Scientist: The target is UPF0102 protein HYW15_00700, from the Parcubacteria group: MKTQKQVVGNIGEDLASMFLMKHGFKVIERNYRKKWGEIDIVAEKEGVLHFVEVKAISNPNFRPEDAMRAWKKQRLSRAIRTYLLDHKIPDETDFRIDIAAVFLDFLHKKARIRMLENVNL

The starting nanobody is: QLQLVESGGGLVQAGGSMRLSCAASGSILNYKMGWHRQAPGKQRELVAAILIAETEYDDSVKGRFTISRDNTKNTVYLQMNSLKVEDTAVYYCARLTLLSSSDAAYWGQGTQVTVSS

All structures and binding outcomes here are computed, not measured.

What does A53K do in the first trial?

Colleague: The binder's A53, in CDR2, rests against target helix residues K73 and Q74. With lysine, predicted binding is greatly reduced. The model finds no reliable pose, perhaps because a long, positive side chain is crowded there and repelled by K73.

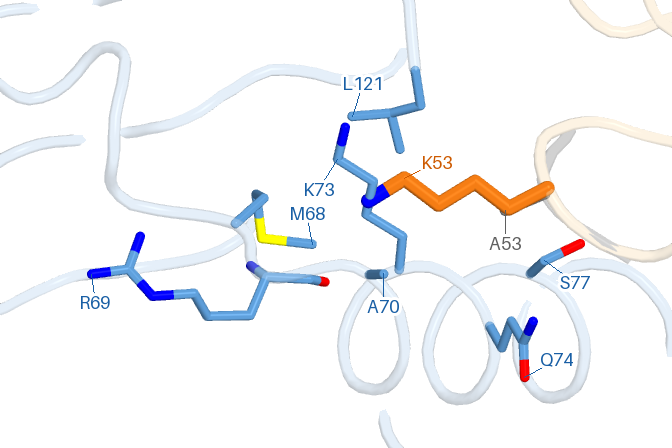
A53K overlaid on the earlier pose, with the old side chain gray, the new one orange and target residues, including K73, Q74 and S77, blue. In every panel, a dashed line is a polar contact in that particular model; the text follows the consensus of the predictions, so the two can differ.

Scientist: And I52L, next door?

Colleague: I52 sits among target S77, I80, F95, I97 and L121, a mostly hydrophobic patch. Leucine outperforms it in silico and enters the working design. It keeps all those partners but I97. Binder A53 gains target L121, while binder Y31 and L51 lose hydrogen bonds. Leucine's shape may fit better, though the contacts alone don't explain the gain.

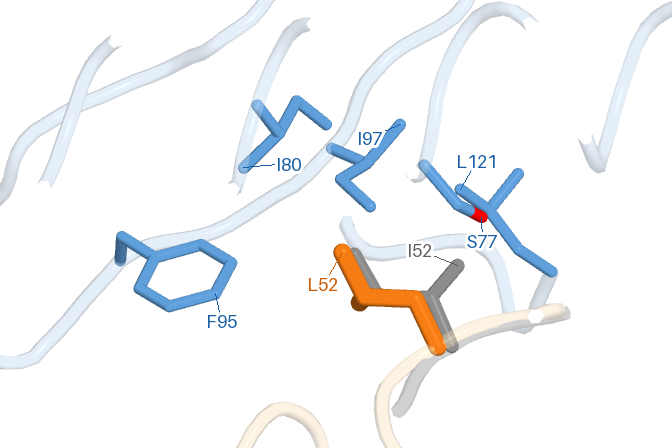
I52L among target S77, I80, F95, I97 and L121.

Scientist: What about T97E, in CDR3?

Colleague: T97 only grazes target D91. The variant is predicted to bind far worse. No dependable pose emerges, plausibly because glutamate brings negative charge toward the target's acidic loop.

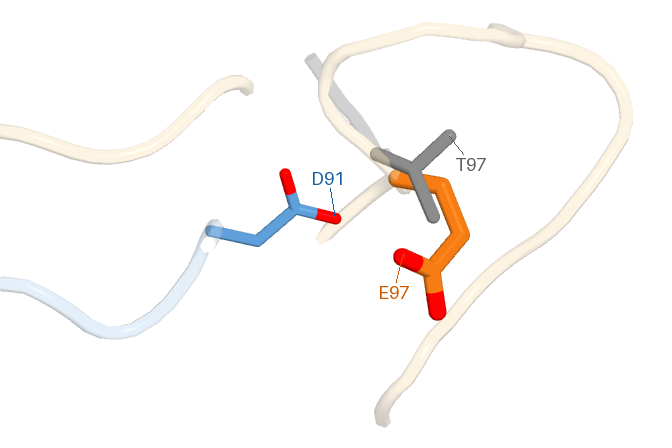
T97E beside target D91.

Scientist: How do E54W and L98R fare together?

Colleague: E54 lies against target S77 and forms salt bridges with R78 and R81. L98 touches target L84 and L85, and its backbone hydrogen-bonds to D91. The pair is predicted to be very damaging, and its placement is uncertain. Lost charge pairing or arginine on a hydrophobic surface could be responsible.

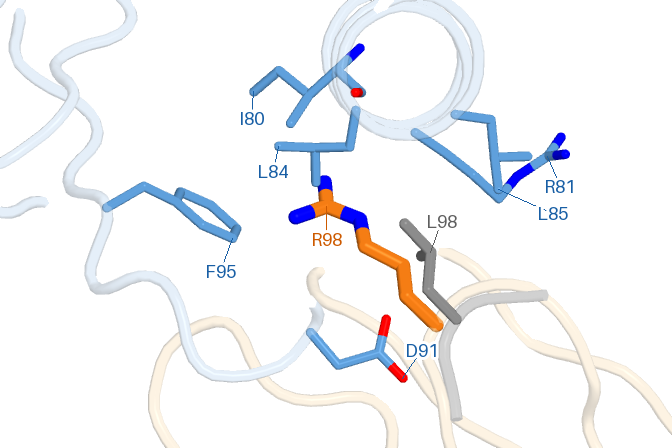
L98R overlaid on the earlier pose, near target R81, L84, L85 and D91.

Scientist: And L51A with R95H?

Colleague: Binder L51 leans on target R81, and binder R95 pairs with target E92. This variant underperforms badly in silico. There is no trustworthy pose to inspect, but either shorter side chain might fail to reach its partner.

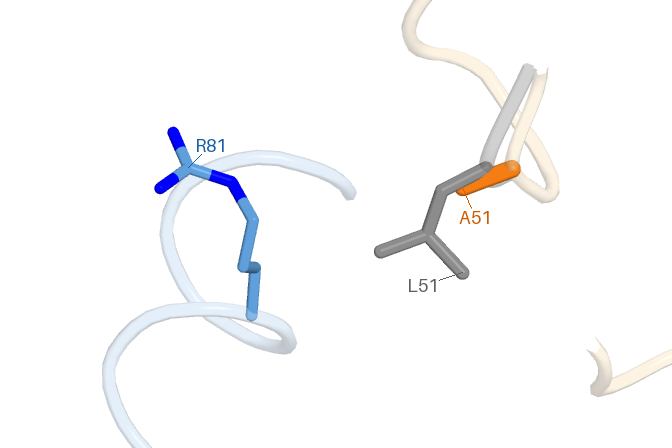
L51A overlaid on the earlier pose, beside target R81.

Scientist: What happens with L99Y and A105S?

Colleague: In CDR3, L99 just brushes target L85, and A105 target E92. Predicted binding is essentially unchanged, so neither edit is kept. Tyrosine contacts target L84, L85, I89 and D91, hydrogen-bonding to the backbones of L84 and I89, while serine bonds to E92. Binder E54 loses its salt bridge to target R81, which may offset these gains.

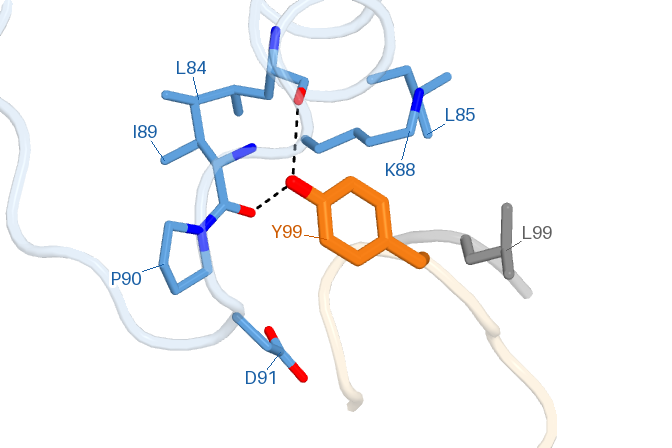
L99Y with target L84, L85, I89 and D91.

Scientist: What does Y31W do in CDR1?

Colleague: Y31 makes only glancing contact with target D91 and E92. Tryptophan is less likely to bind, by the model. It finds no stable contact, although binder R95 gains a hydrogen bond to the backbone of target D91. A bulky, largely nonpolar ring probably suits this acidic loop poorly.

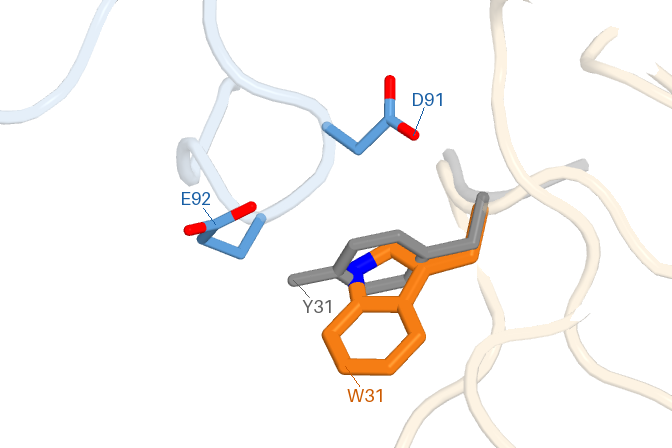
Y31W near target D91 and E92.

Scientist: And Y31R together with L99Y?

Colleague: Both old residues are marginal, Y31 at target D91 and E92, and L99 at target L85. Predicted binding is improved, and both edits join I52L in the working design. R31 hydrogen-bonds to the target backbone at E92 and T93. Y99 rests on target L85 and bonds to the backbone of I89, while binder R95 adds a salt bridge to target D91. Both new side chains seem to anchor the target loop, but neither can take sole credit.

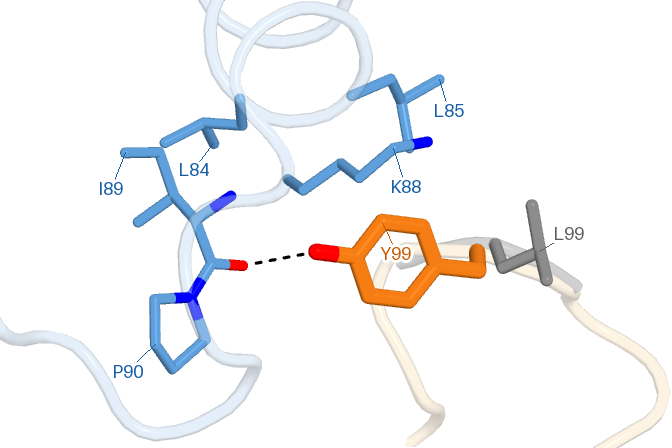
L99Y alongside target L84, L85, K88, I89 and P90.

Scientist: What if R31Y and L52I restore two starting residues?

Colleague: R31 holds the target backbone at E92 and T93, and L52 occupies the hydrophobic patch. Predicted binding falls sharply. Y31 only skims target E92 and D94, and binder R95 loses its bridge to target D91. I52 regains target I97, and other contacts appear, apparently without compensating. Of the three adopted edits, L99Y alone is evidently insufficient.

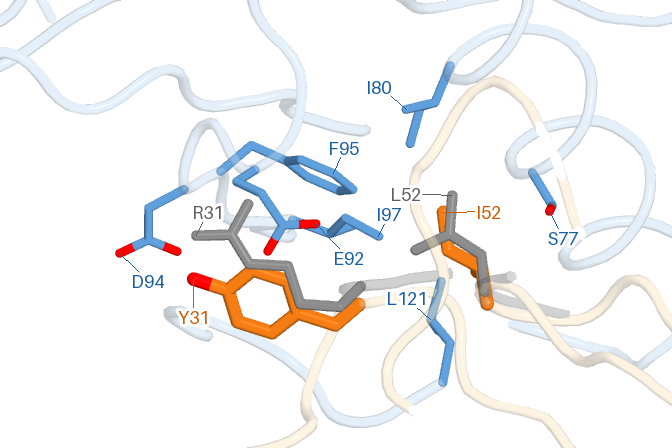
L52I and R31Y with target S77, I80, E92, D94, F95, I97 and L121.

Scientist: How does L96H turn out?

Colleague: Binder L96 hardly reaches target D91. Histidine is predicted to bind worse. It makes no consistent contact itself, but binder R95 loses its bridge to D91, and target L84 trades binder L98 for Y99. Position 96 may help shape CDR3.

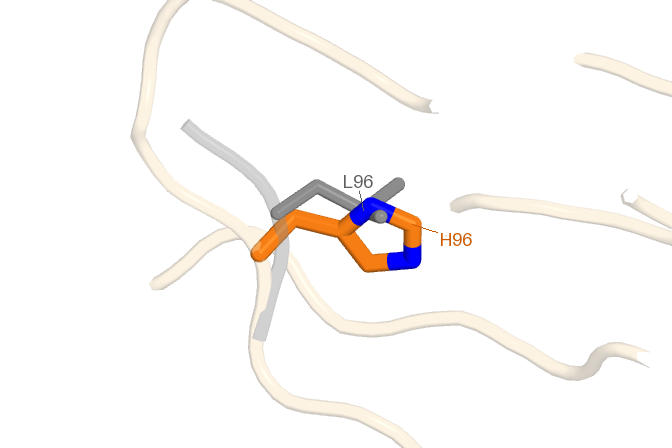
L96H, with no target residue close enough to be drawn.

Scientist: And L51I with Y99L?

Colleague: L51 touches target R81, while Y99 engages target L85 and I89. The pair underperforms in silico. I51 still meets R81, but L99 loses the I89 hydrogen bond and scarcely reaches L85. Binder R95 also exchanges its salt bridge with target D91 for a bond to its backbone. Losing tyrosine is a plausible cause, though L51I may contribute.

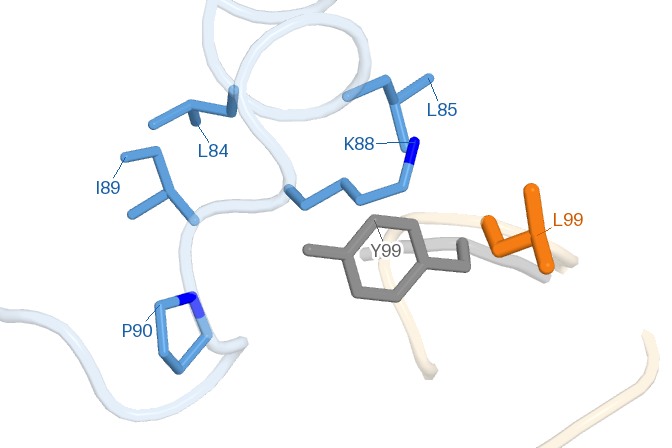
Y99L near target L84, L85 and I89.

Scientist: What about L52V alone?

Colleague: L52 nestles against target S77, I80, F95 and L121. Valine reduces predicted binding. It picks up target I97 but loses I80, and binder R31 loses its bond to target T93. Valine and isoleucine both branch next to the backbone, so this patch may prefer leucine's more distant branch.

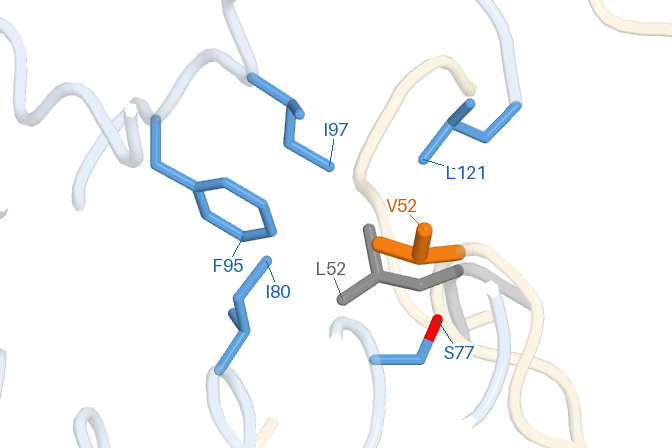
L52V among target S77, I80, F95, I97 and L121.

Scientist: And E54W by itself?

Colleague: E54 now lies against target S77 and R78 and pairs with R81. Tryptophan is predicted to be tolerated, with no real gain, so it isn't kept. It lies against R81, perhaps replacing the salt bridge with ring packing. That points toward L98R in the earlier pair, although the working design has changed since.

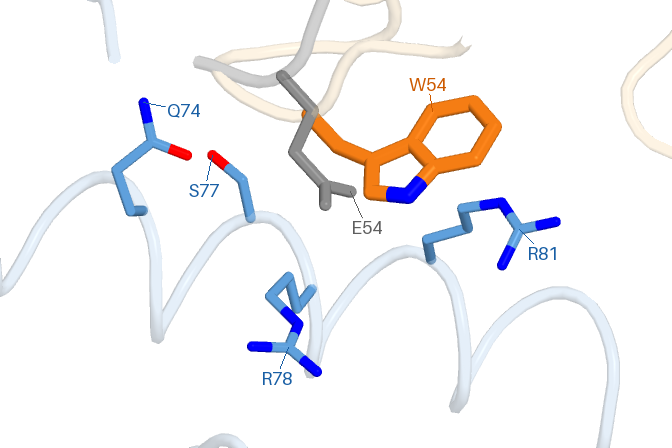
E54W with target Q74, S77, R78 and R81.

Scientist: What comes of N30I with R95K?

Colleague: Binder N30 touches target F95 and hydrogen-bonds to its backbone, while binder R95 bridges target D91 and E92. By the model, this variant is much less likely to bind. K95 keeps both bridges, whereas I30 contacts target D94 and F95 without the hydrogen bond. Bonds to target T93 and I89 also vanish. Losing asparagine may be the larger problem, but the edits aren't separated.

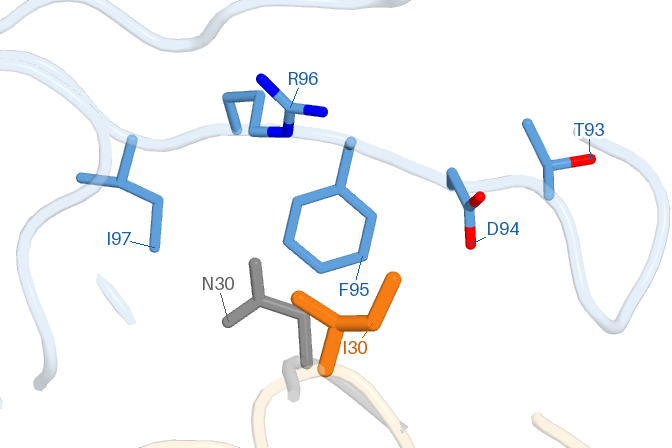
N30I near target T93, D94, F95, R96 and I97.

Scientist: How about R31K and Y99F?

Colleague: R31 bonds to the target backbone at E92 and T93, and Y99 at I89. Predicted binding stays about the same, and the working design stands. K31 keeps arginine's bonds, adds one to target D91 and forms a salt bridge with D94. F99 lacks the hydroxyl and only grazes target L85. A gain at one position could be masking a loss at the other.

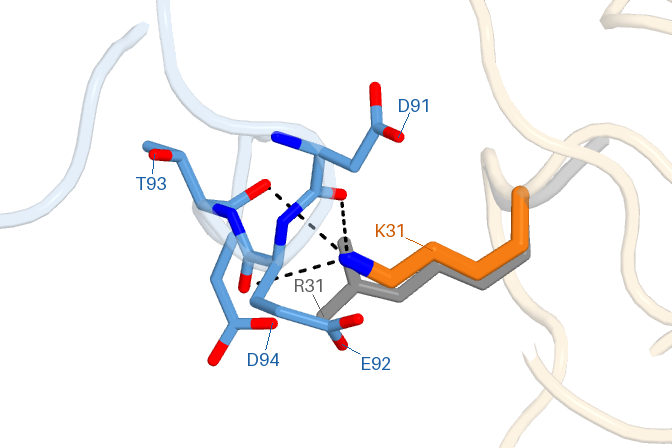
R31K beside target D91, E92, T93 and D94.

Scientist: And R95H with L98N?

Colleague: Binder R95 pairs with target D91 and E92, and L98 rests on target L84 and D91. Together the edits are predicted to be severely damaging. H95 has no lasting contact, and N98 adds a hydrogen bond to D91 but gives up L84. That bond probably cannot replace the lost salt bridges and hydrophobic packing.

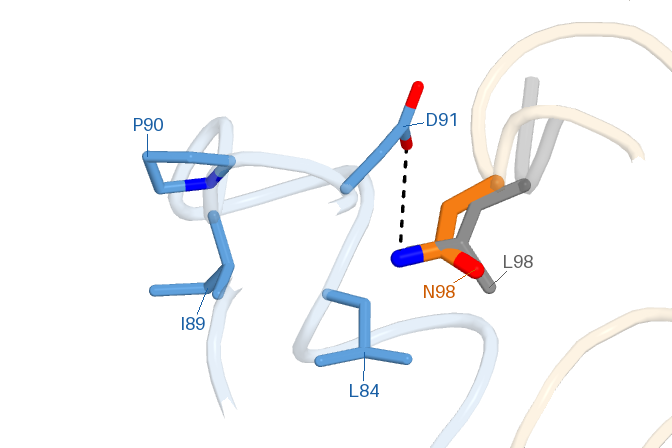
L98N with target L84, I89, P90 and D91.

Scientist: Which design is best overall?

Colleague: The one carrying Y31R, I52L and L99Y, which has a confidently modelled interface and is predicted to bind far better than the start: QLQLVESGGGLVQAGGSMRLSCAASGSILNRKMGWHRQAPGKQRELVAAILLAETEYDDSVKGRFTISRDNTKNTVYLQMNSLKVEDTAVYYCARLTLYSSSDAAYWGQGTQVTVSS

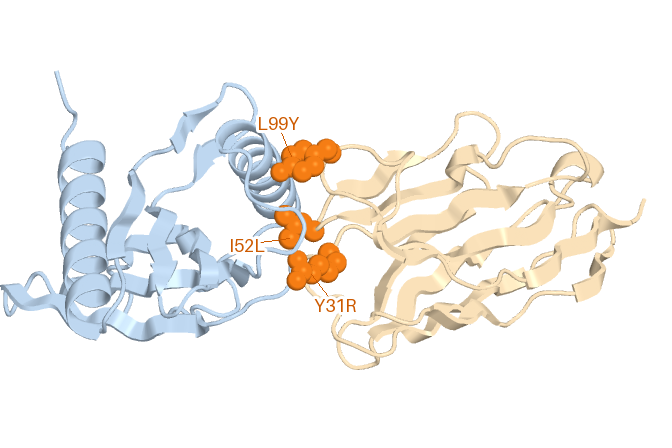
The final complex, with the target pale blue, the binder pale orange and the side chains changed from the start as orange spheres.

Scientist: So what does this target want from a binder?

Colleague: The predictions favor leucine at binder position 52, against target I80, F95 and L121, with a small alanine beside it at 53. For the target's acidic loop, they favor positive side chains: arginine or perhaps lysine at 31, and arginine at 95. They also support asparagine at 30 and tyrosine at 99 for bonding to the target backbone, and leucines at 51 and 98 for packing. Apart from 52 and 53, these preferences rest mainly on paired edits. Position 54 accepts glutamate or tryptophan.

In the binder, the predictions argue against lysine at 53, glutamate at 97, tryptophan at 31, histidine at 96, and isoleucine or valine at 52.